The target is dihydrofolate reductase from Alphaproteobacteria, with the sequence: MSAEAKIAFVVAAAENGVIGRGGRLPWRLPTDLRRFRRLTLGKPVIMGRKTFESIGRPLDGRDTIVLTRRPLTQAPGVHAAPSIEAALALARRLAAERGVDEIMVAGGEEVFRAALPLAARIYLTLVRAAPEGDTRFDLPDPRTWRESSREPMPRGPDDQFPADFIVLDRQA

The starting design is a 73-residue minibinder: YSQPFLDLKRRIENFLIIEGVNPFNLEALKKFLKSYLEFVKKYLAIAGKDYDKKIKLIKDVSEELIKKYAAQQ

Predicted structure:
């Protein structure tokens, strides 16, 4: 019997905790978007309705589970779930069908908060900036979360800010 | 160009990255842009005058992106 898939966050946050402004990322970081694709491809991805609407299209090669109680436009690879428990149950079935060991959580703020007690890993991009914003992700408490790796983001010509790619694992 | 044009262009360019589409492969770019337009027509509820403006905006941005990446070969 395989172990159940673990819950992992994928999030880019500034040094002041900002993750968004007016439904948009407050930065342009193509290199981080390529990392997002690498981390999520082939996996179930849980997100809130506002996050899904800001993307505006289903993610190819992934199963997107939108946390919402409202009707959702049906599209291939897009699923609605009315609670975090329902979303996780569906994500575990999809992960098993795909043979993958991670379920990704891509935000927003409320979905991260609801899923945080259950998360085993955070793939954090720490953006070296402090922009104004209206949505936040509290940077993880180091007493609870161990930094397993950190590397500078390779900065491409279109990346607006320097950043670090950090992997955090839940202690205990 | 208008702010809605620039915003949509940025949004679509981010989608190209998230979806792994190489825009210098012009056939892949055109296929993606066609698929994006068809998604908006079928799955996003836009009505009346705003529908036509949104569709025209997507077509205009799509043509600009094709010109941009063709010129950079």
């Amino acid at each position: 019997m395989s172990a159940e898939a673990k819950i992992a966050f994928v999030v880019a946050a500034a040094e002041n905790g900002v993750i968004g402004r007016g439904g948009r990322l407050p930065w342009r970081l193509p290199t981080d978007l390529r990392r997002f694709r690498r981390l999520t491809l082939g996996k179930p991805v849980i997100m809130g309705r506002k996050t899904f609407e800001s993307i505006g299209r289903p993610l190819d090669g992934r199963d997107t589970i939108v946390l919402t109680r409202r009707p959702l436009t049906q599209a291939p690879g897009v699923h609605a779930a009315p609670s975090i428990e329902a979303a996780l149950a569906l994500a575990r079935r999809l992960a098993a069908e795909r043979g993958v060991d991670e379920i990704m959580v891509a935000g927003g703020e409320e979905v991260f908060r609801a899923a945080l007690p259950l998360a085993a890993r955070i793939y954090l991009t720490l953006v070296r900036a402090a922009p104004e914003g209206d949505t936040r992700f509290d940077l993880p408490d180091p007493r609870t979360w161990r930094e397993s790796s950190r590397e500078p983001m390779p900065r491409g010509p279109d990346d607006q800010f320097p950043a670090d790619f950090i992997v955090l694992d839940r202690q205990a | 160009y208008s702010q809605p044009f620039l915003d949509l262009k940025r949004r679509i360019e981010n989608f190209l990255i998230i979806e792994g589409v190489n825009p210098f492969n012009l056939e892949a770019l055109k296929k993606f842009l066609k698929s994006y337009l068809e998604f908006v027509k079928k799955y996003l509820a836009i009505a009346g005058k705003d529908y036509d403006k949104k569709i025209k905006l997507i077509k205009d941005v799509s043509e600009e992106l094709i010109k941009k990446y063709a010129a950079q070969q």

The site combines helical target residues, including L33, F36, R37 and F52 to I55, with loop residues at R24, R28, G56 to R62 and P71 to A75. Binder helix 1 runs from target R24 toward L33, F36 and R62, while helix 2 lies across G56 to P58 and extends to T73. The structures are predictions and every binding outcome is inferred from them, with nothing measured. Each step is compared with the reference, the best design up to that point.

## Step 1: positions 14 and 36

With N14->L/Y36->E, the modelled interaction gets much weaker. In the starting design, binder N14 on helix 1 rests against target L33, and binder Y36 on helix 2 lies against target R57. The variant cannot be placed reliably on the target, so there are no new contacts to interpret, and the loss cannot be assigned to either substitution alone. The starting design remains the reference.

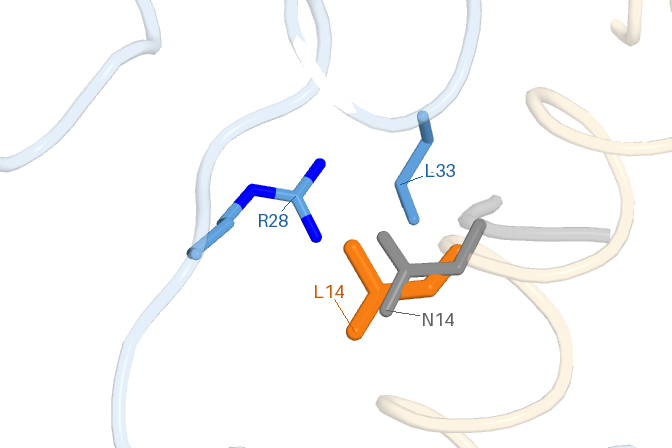
N14->L near target R28 and L33, with the old side chain in gray, the new one in orange and the target residues in blue. These views use one predicted model apiece and draw its polar contacts as dashes; a bond that most other predictions lack is treated as absent in the text.

## Step 2: position 10

R10->Q on helix 1 is expected to enhance affinity. The arginine hydrogen bonds to the backbone of target W27, but holds its positive charge close to target R24 and R28. Glutamine gives up that bond and settles against R28. Relief of charge repulsion probably outweighs the lost bond, and this variant becomes the reference.

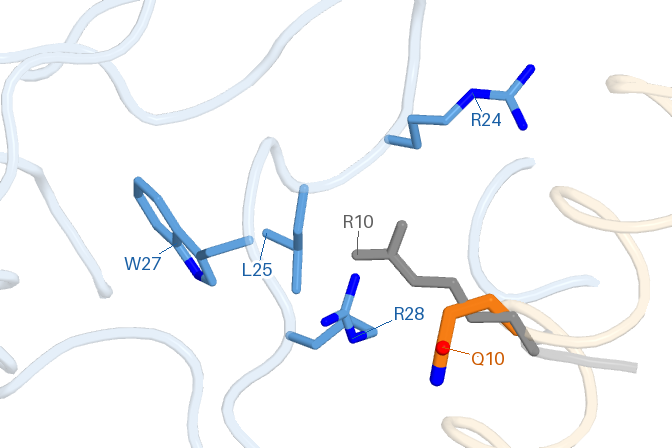
R10->Q beside target R24, L25, W27 and R28.

## Step 3: position 42

K42->R leaves predicted affinity about the same. At this helix 2 position, lysine and arginine both only graze target T73. The exchange preserves the charge and adds no interaction, and the reference keeps K42.

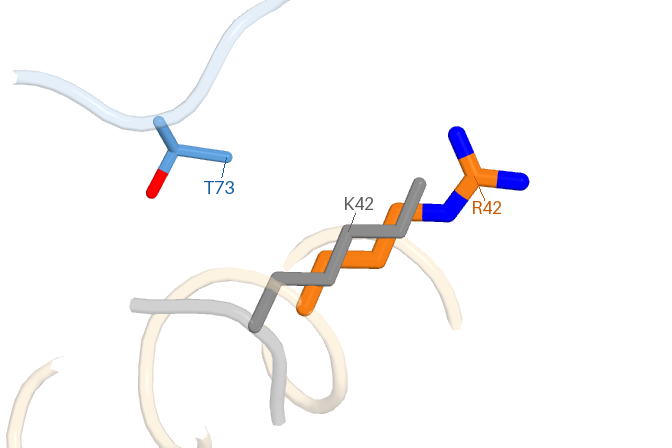
K42->R with target T73.

## Step 4: position 32

The modelled interaction gets stronger with F32->M on helix 2. Phenylalanine lies against target R57, whereas methionine makes only marginal contact with target D60, so its own contacts do not explain the gain. Elsewhere, binder I18 now reaches target L59, binder Y43 meets target F52, and binder K42 forms a backbone hydrogen bond with target T73. Replacing a rigid ring with a flexible chain may let both helices seat better. M32 is carried forward.

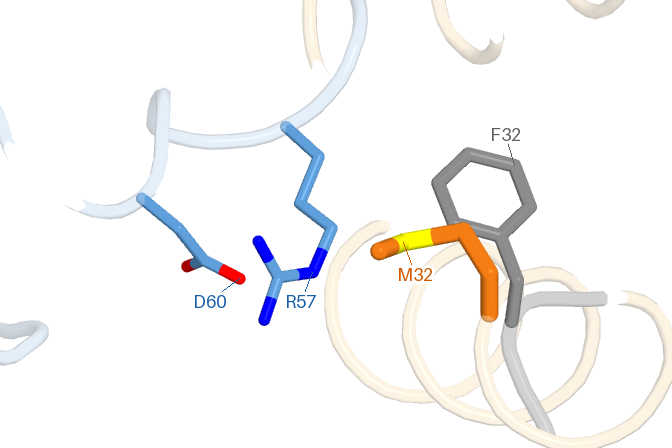
F32->M near target R57 and D60.

## Step 5: position 39

F39->I is expected to reduce affinity sharply. From helix 2, the phenylalanine ring contacts target F52, G56, R57, P58 and A75, and of these isoleucine retains only R57. Binder Y43 gains contact with target T73 but loses its hydrogen bonds to target R49 and E53, and binder I18 separates from target L59. The shorter, β-branched side chain appears unable to cover the surface that the flat ring spans. F39 stays in the reference.

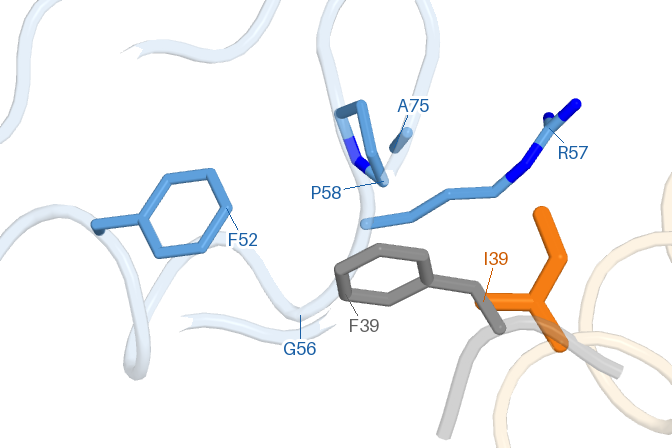
F39->I among target F52, G56, R57, P58 and A75.

## Step 6: position 11

R11->Q on helix 1 strengthens the modelled interaction. Both side chains lie against target S54 and hydrogen bond to its backbone, and glutamine adds a bond to the backbone of target E53. The gain comes although binder F15 loses contact with target I55, binder F39 with target G56, and binder K42 its backbone bond with target T73. The added bond is one candidate explanation, and the removal of a long, positive side chain from an arginine-rich site is another. Q11 joins the reference.

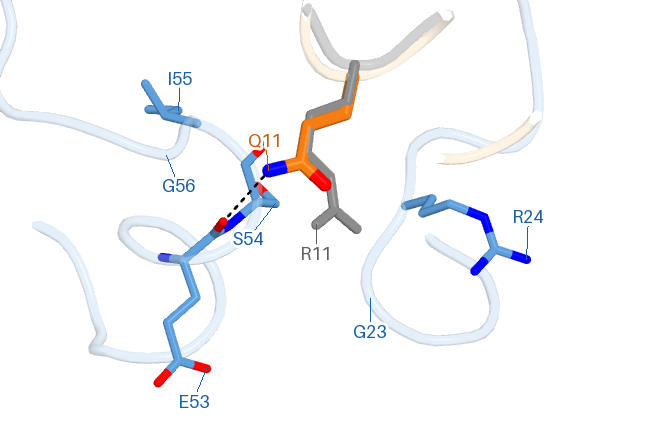
R11->Q with target G23, R24 and E53 to G56.

## Step 7: position 15

A large drop in predicted affinity follows F15->Y on helix 1. Phenylalanine sits against target R57 and L59. Tyrosine contacts I55 and R57 instead, and hydrogen bonds to R57 and the backbone of target P58. Meanwhile binder I18 loses target L59, binder F39 loses target A75, and binder Y43 trades its bond to target R49 for contact with T73. Accommodating the hydroxyl may shift the binder enough to cost more than the new bonds return. The substitution is not kept.

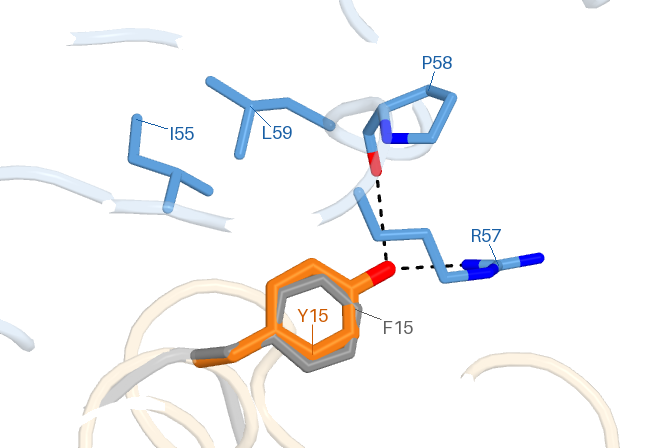
F15->Y beside target I55, R57, P58 and L59.

## Step 8: positions 15 and 40

Together, F15->L/V40->Q are expected to enhance affinity. Leucine keeps position 15 nonpolar and in contact with target R57, although both it and binder I18 lose target L59. On helix 2, valine scarcely reaches target G56, while the longer glutamine hydrogen bonds to its backbone, which a glycine leaves relatively accessible. Binder M32 also gains contact with target R57, and binder F39 with target G56. Either substitution or both could account for the gain, and both enter the reference.

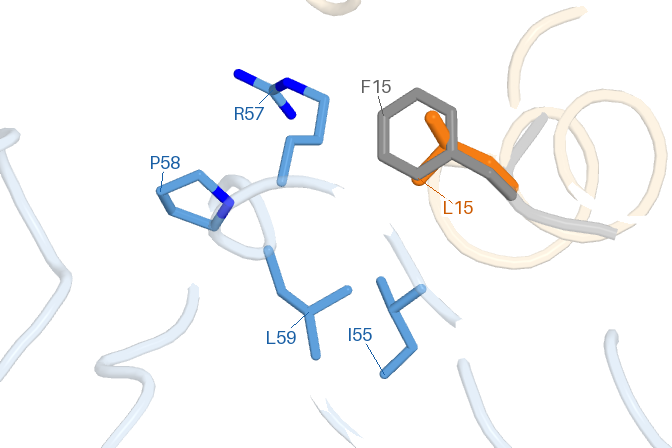
F15->L with target I55, R57, P58 and L59.

## Step 9: position 36

Y36->F on binder helix 2 makes no appreciable difference to the modelled interaction. Either ring rests on target G56, which suggests that the tyrosine hydroxyl contributes little here. The reference retains Y36.

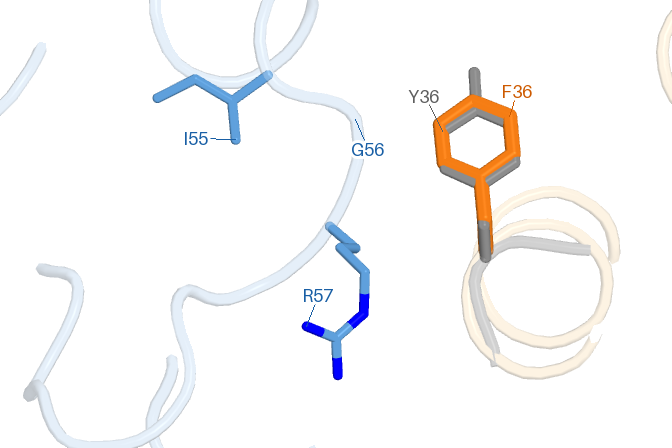
Binder Y36->F next to target I55, G56 and R57.

## Step 10: position 14

Predicted affinity holds steady with N14->G. Asparagine lies against target L33, and glycine, having no side chain, keeps only a trace of that contact. The asparagine therefore seems dispensable, although this does not show whether the bulkier leucine of step 1 is tolerated. N14 is retained.

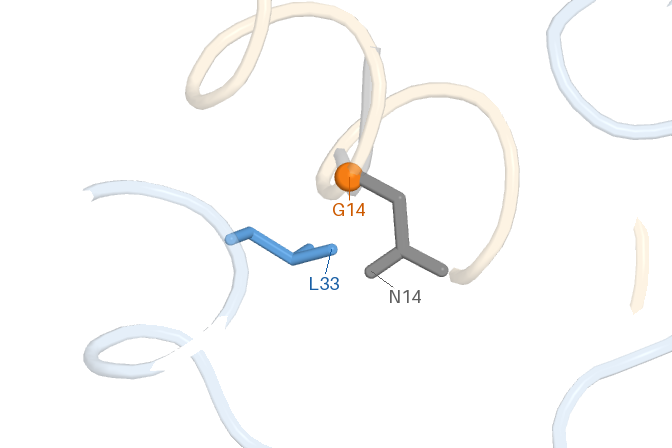
N14->G opposite target L33.

## Step 11: position 19

E19->Q, at the end of helix 1, is expected to leave affinity essentially unchanged. Glutamate forms salt bridges with target R57 and R62, but also sits near the negative charge of target D60. Glutamine replaces the bridges with hydrogen bonds to R62 and the backbone of target P58, and preserves the contacts with target R37, L59 and D60. Binder M32 loses contact with target R57. The new bonds and reduced repulsion plausibly offset the lost attraction, and E19 stays.

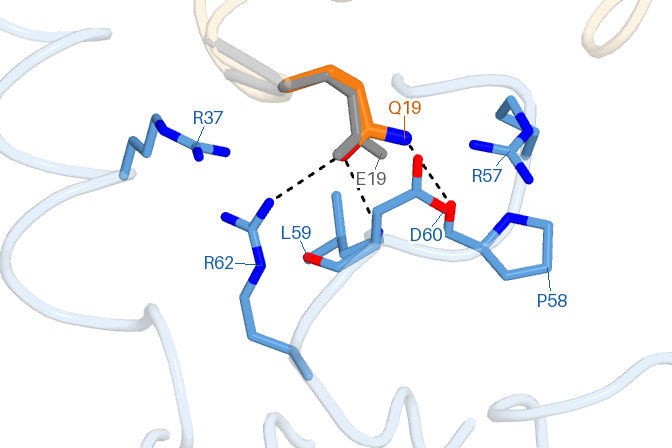
E19->Q among target R37, R57 to D60 and R62.

## Step 12: positions 18 and 46

The modelled interaction is about as strong with I18->L/I46->V as without. On helix 1, leucine keeps the isoleucine's contacts with target L33 and F36 and its backbone hydrogen bonds with target R37 and R62, and also reaches target I55 and L59. On helix 2, the smaller valine only brushes target P71 and T73, where isoleucine rests against T73. The effects may cancel or may both be small, and neither substitution is carried forward.

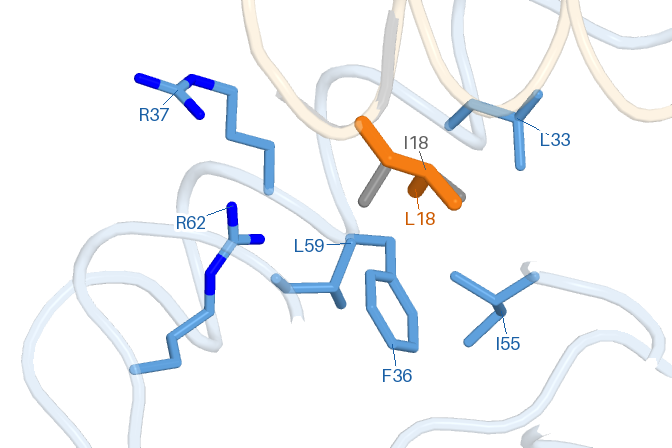
I18->L with target L33, F36, R37, I55, L59 and R62.

## Step 13: position 11

Q11->L is neutral for predicted affinity. Leucine stays against target S54 but cannot make the glutamine's hydrogen bonds to the backbone of target E53 and S54. Since the two uncharged residues fare alike, the gain in step 6 more likely comes from removing arginine than from adding a bond. The reference keeps Q11.

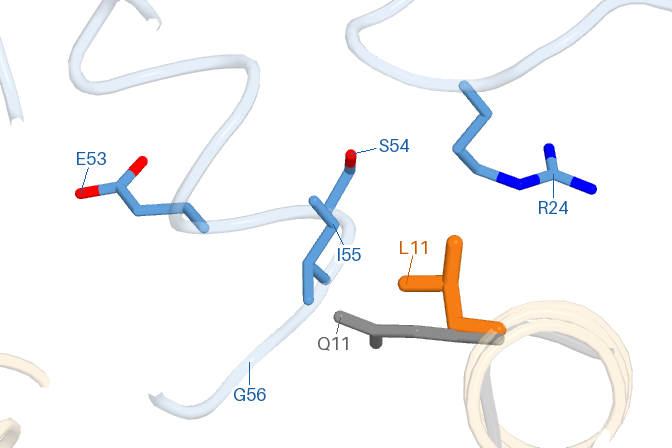
Q11->L near target R24 and E53 to G56.

## Step 14: position 9

With K9->M, the modelled interaction stays much as it is. Neither side chain makes lasting contact with the target from this helix 1 position. Removing a positive charge thus seems to help at binder positions 10 and 11, which meet the target, but not at their neighbor. K9 remains.

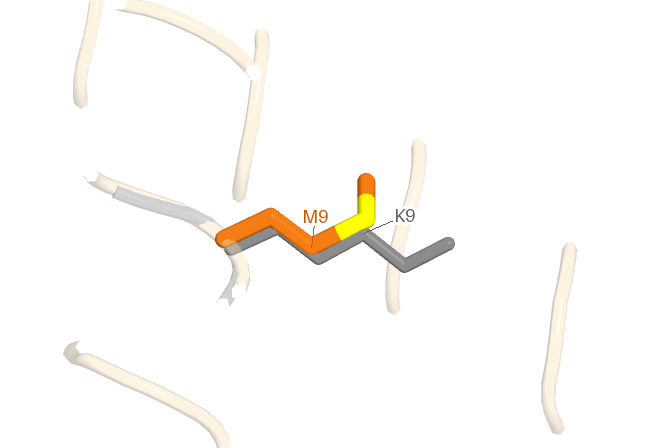
K9->M, with no target residue close enough to be drawn.

## Step 15: positions 46 and 47

I46->V/A47->I on helix 2 has little effect on expected affinity. As in step 12, valine exchanges firm contact with target T73 for glancing contact with P71 and T73. Position 47 does not engage the target as either alanine or isoleucine. This part of the helix appears peripheral, and the reference is unchanged.

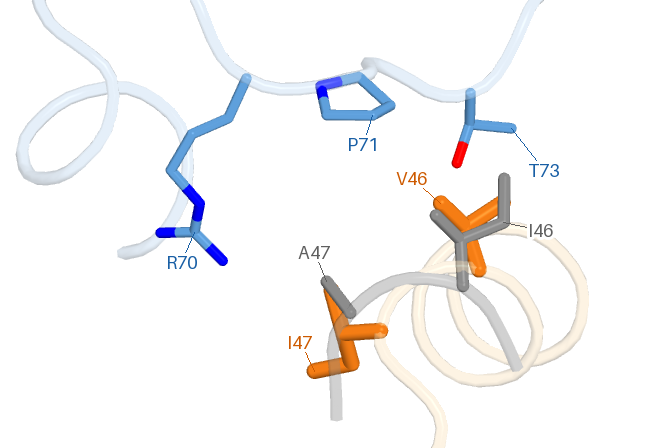
I46->V/A47->I near target R70, P71 and T73.

## Step 16: position 15

L15->E is expected to reduce affinity. Glutamate keeps the leucine's contact with target R57 and adds a salt bridge to it, and binder Y36 also comes against R57. However, this position lies near the nonpolar target residues I55 and L59, where stripping water from a carboxylate may cost more than the bridge repays. Together with the tyrosine result, this suggests a preference for a nonpolar side chain. L15 is kept.

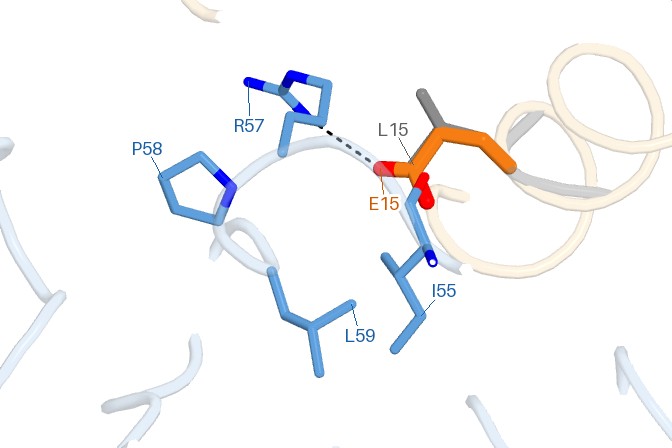
L15->E beside target I55, R57, P58 and L59.

## Step 17: position 20

G20->D, in the loop after helix 1, brings no clear change in the modelled interaction. Aspartate lies against target R37, which glycine hardly reaches, but forms no salt bridge. Binder I18 gains contact with target L59, and binder Y36 with target R57. Backbone hydrogen bonds are lost between binder I18 and target R62 and between binder E19 and target R37. These changes appear to balance, and G20 stays.

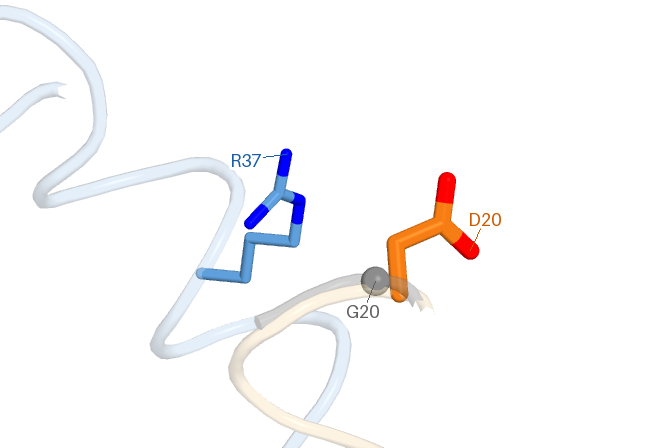
G20->D with target R37.

## Step 18: position 24

Predicted affinity is about the same after F24->Y in the binder loop. Neither ring has a stable contact with the target, so the added hydroxyl finds no partner there. The substitution is not adopted.

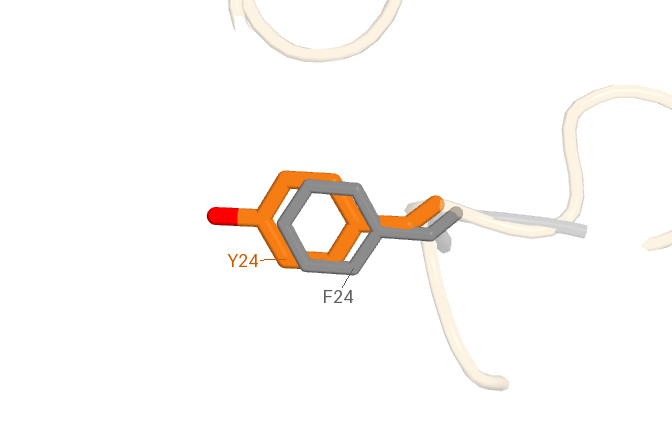
Binder F24->Y, with no target residue near enough to be shown.

## The resulting design

The best design overall is the reference established in step 8: YSQPFLDLKQQIENLLIIEGVNPFNLEALKKMLKSYLEFQKKYLAIAGKDYDKKIKLIKDVSEELIKKYAAQQ

It carries R10->Q/R11->Q/F15->L/F32->M/V40->Q. Its interface is predicted with confidence, and its modelled interaction is much stronger than that of the starting design.

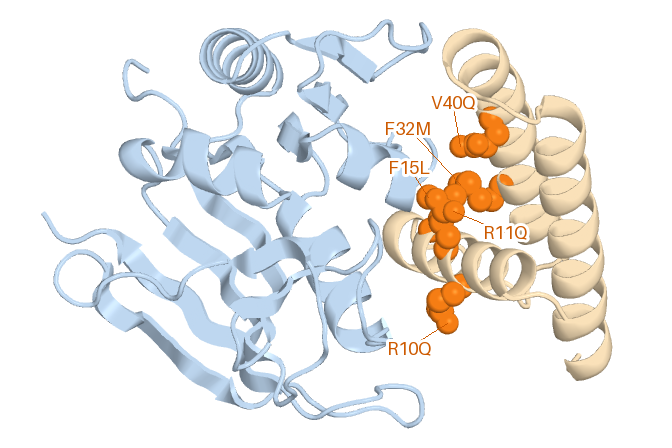
The whole final complex, with the target in pale blue, the binder in pale orange and the side chains that differ from the start as orange spheres.

## What the predictions favor

On binder helix 1, the predictions favor uncharged residues at positions 10 and 11, near target R24 and R28. Glutamine suits both, and leucine serves equally at 11. Position 15 favors a nonpolar side chain such as leucine against target R57. Binder I17 and I18 cover the hydrophobic surface formed by target P30, L33 and F36, and backbone hydrogen bonds tie the helix end to target R37 and R62. Binder D7 pairs with target R24, and binder E19 with target R57 and R62, although glutamine does as well at 19. Positions 7 and 17 are not varied, so their importance rests on contacts alone.

On helix 2, the predictions favor phenylalanine at 39, spanning target F52, G56 to P58 and A75, and methionine over phenylalanine at 32. Either tyrosine or phenylalanine fits at 36. Binder Q40 bonds to the backbone of target G56, with a benefit seen only alongside L15, and the unvaried binder Y43 engages target F52, E53 and T73.

The features to avoid are arginine at binder positions 10 and 11, tyrosine or glutamate at 15, isoleucine in place of the ring at 39, and the combination N14->L/Y36->E. Although the site is rich in arginine, an extra acid or hydrogen bond does not by itself raise predicted affinity. The models favor keeping positive charge away from those arginines while preserving nonpolar contact around target R57.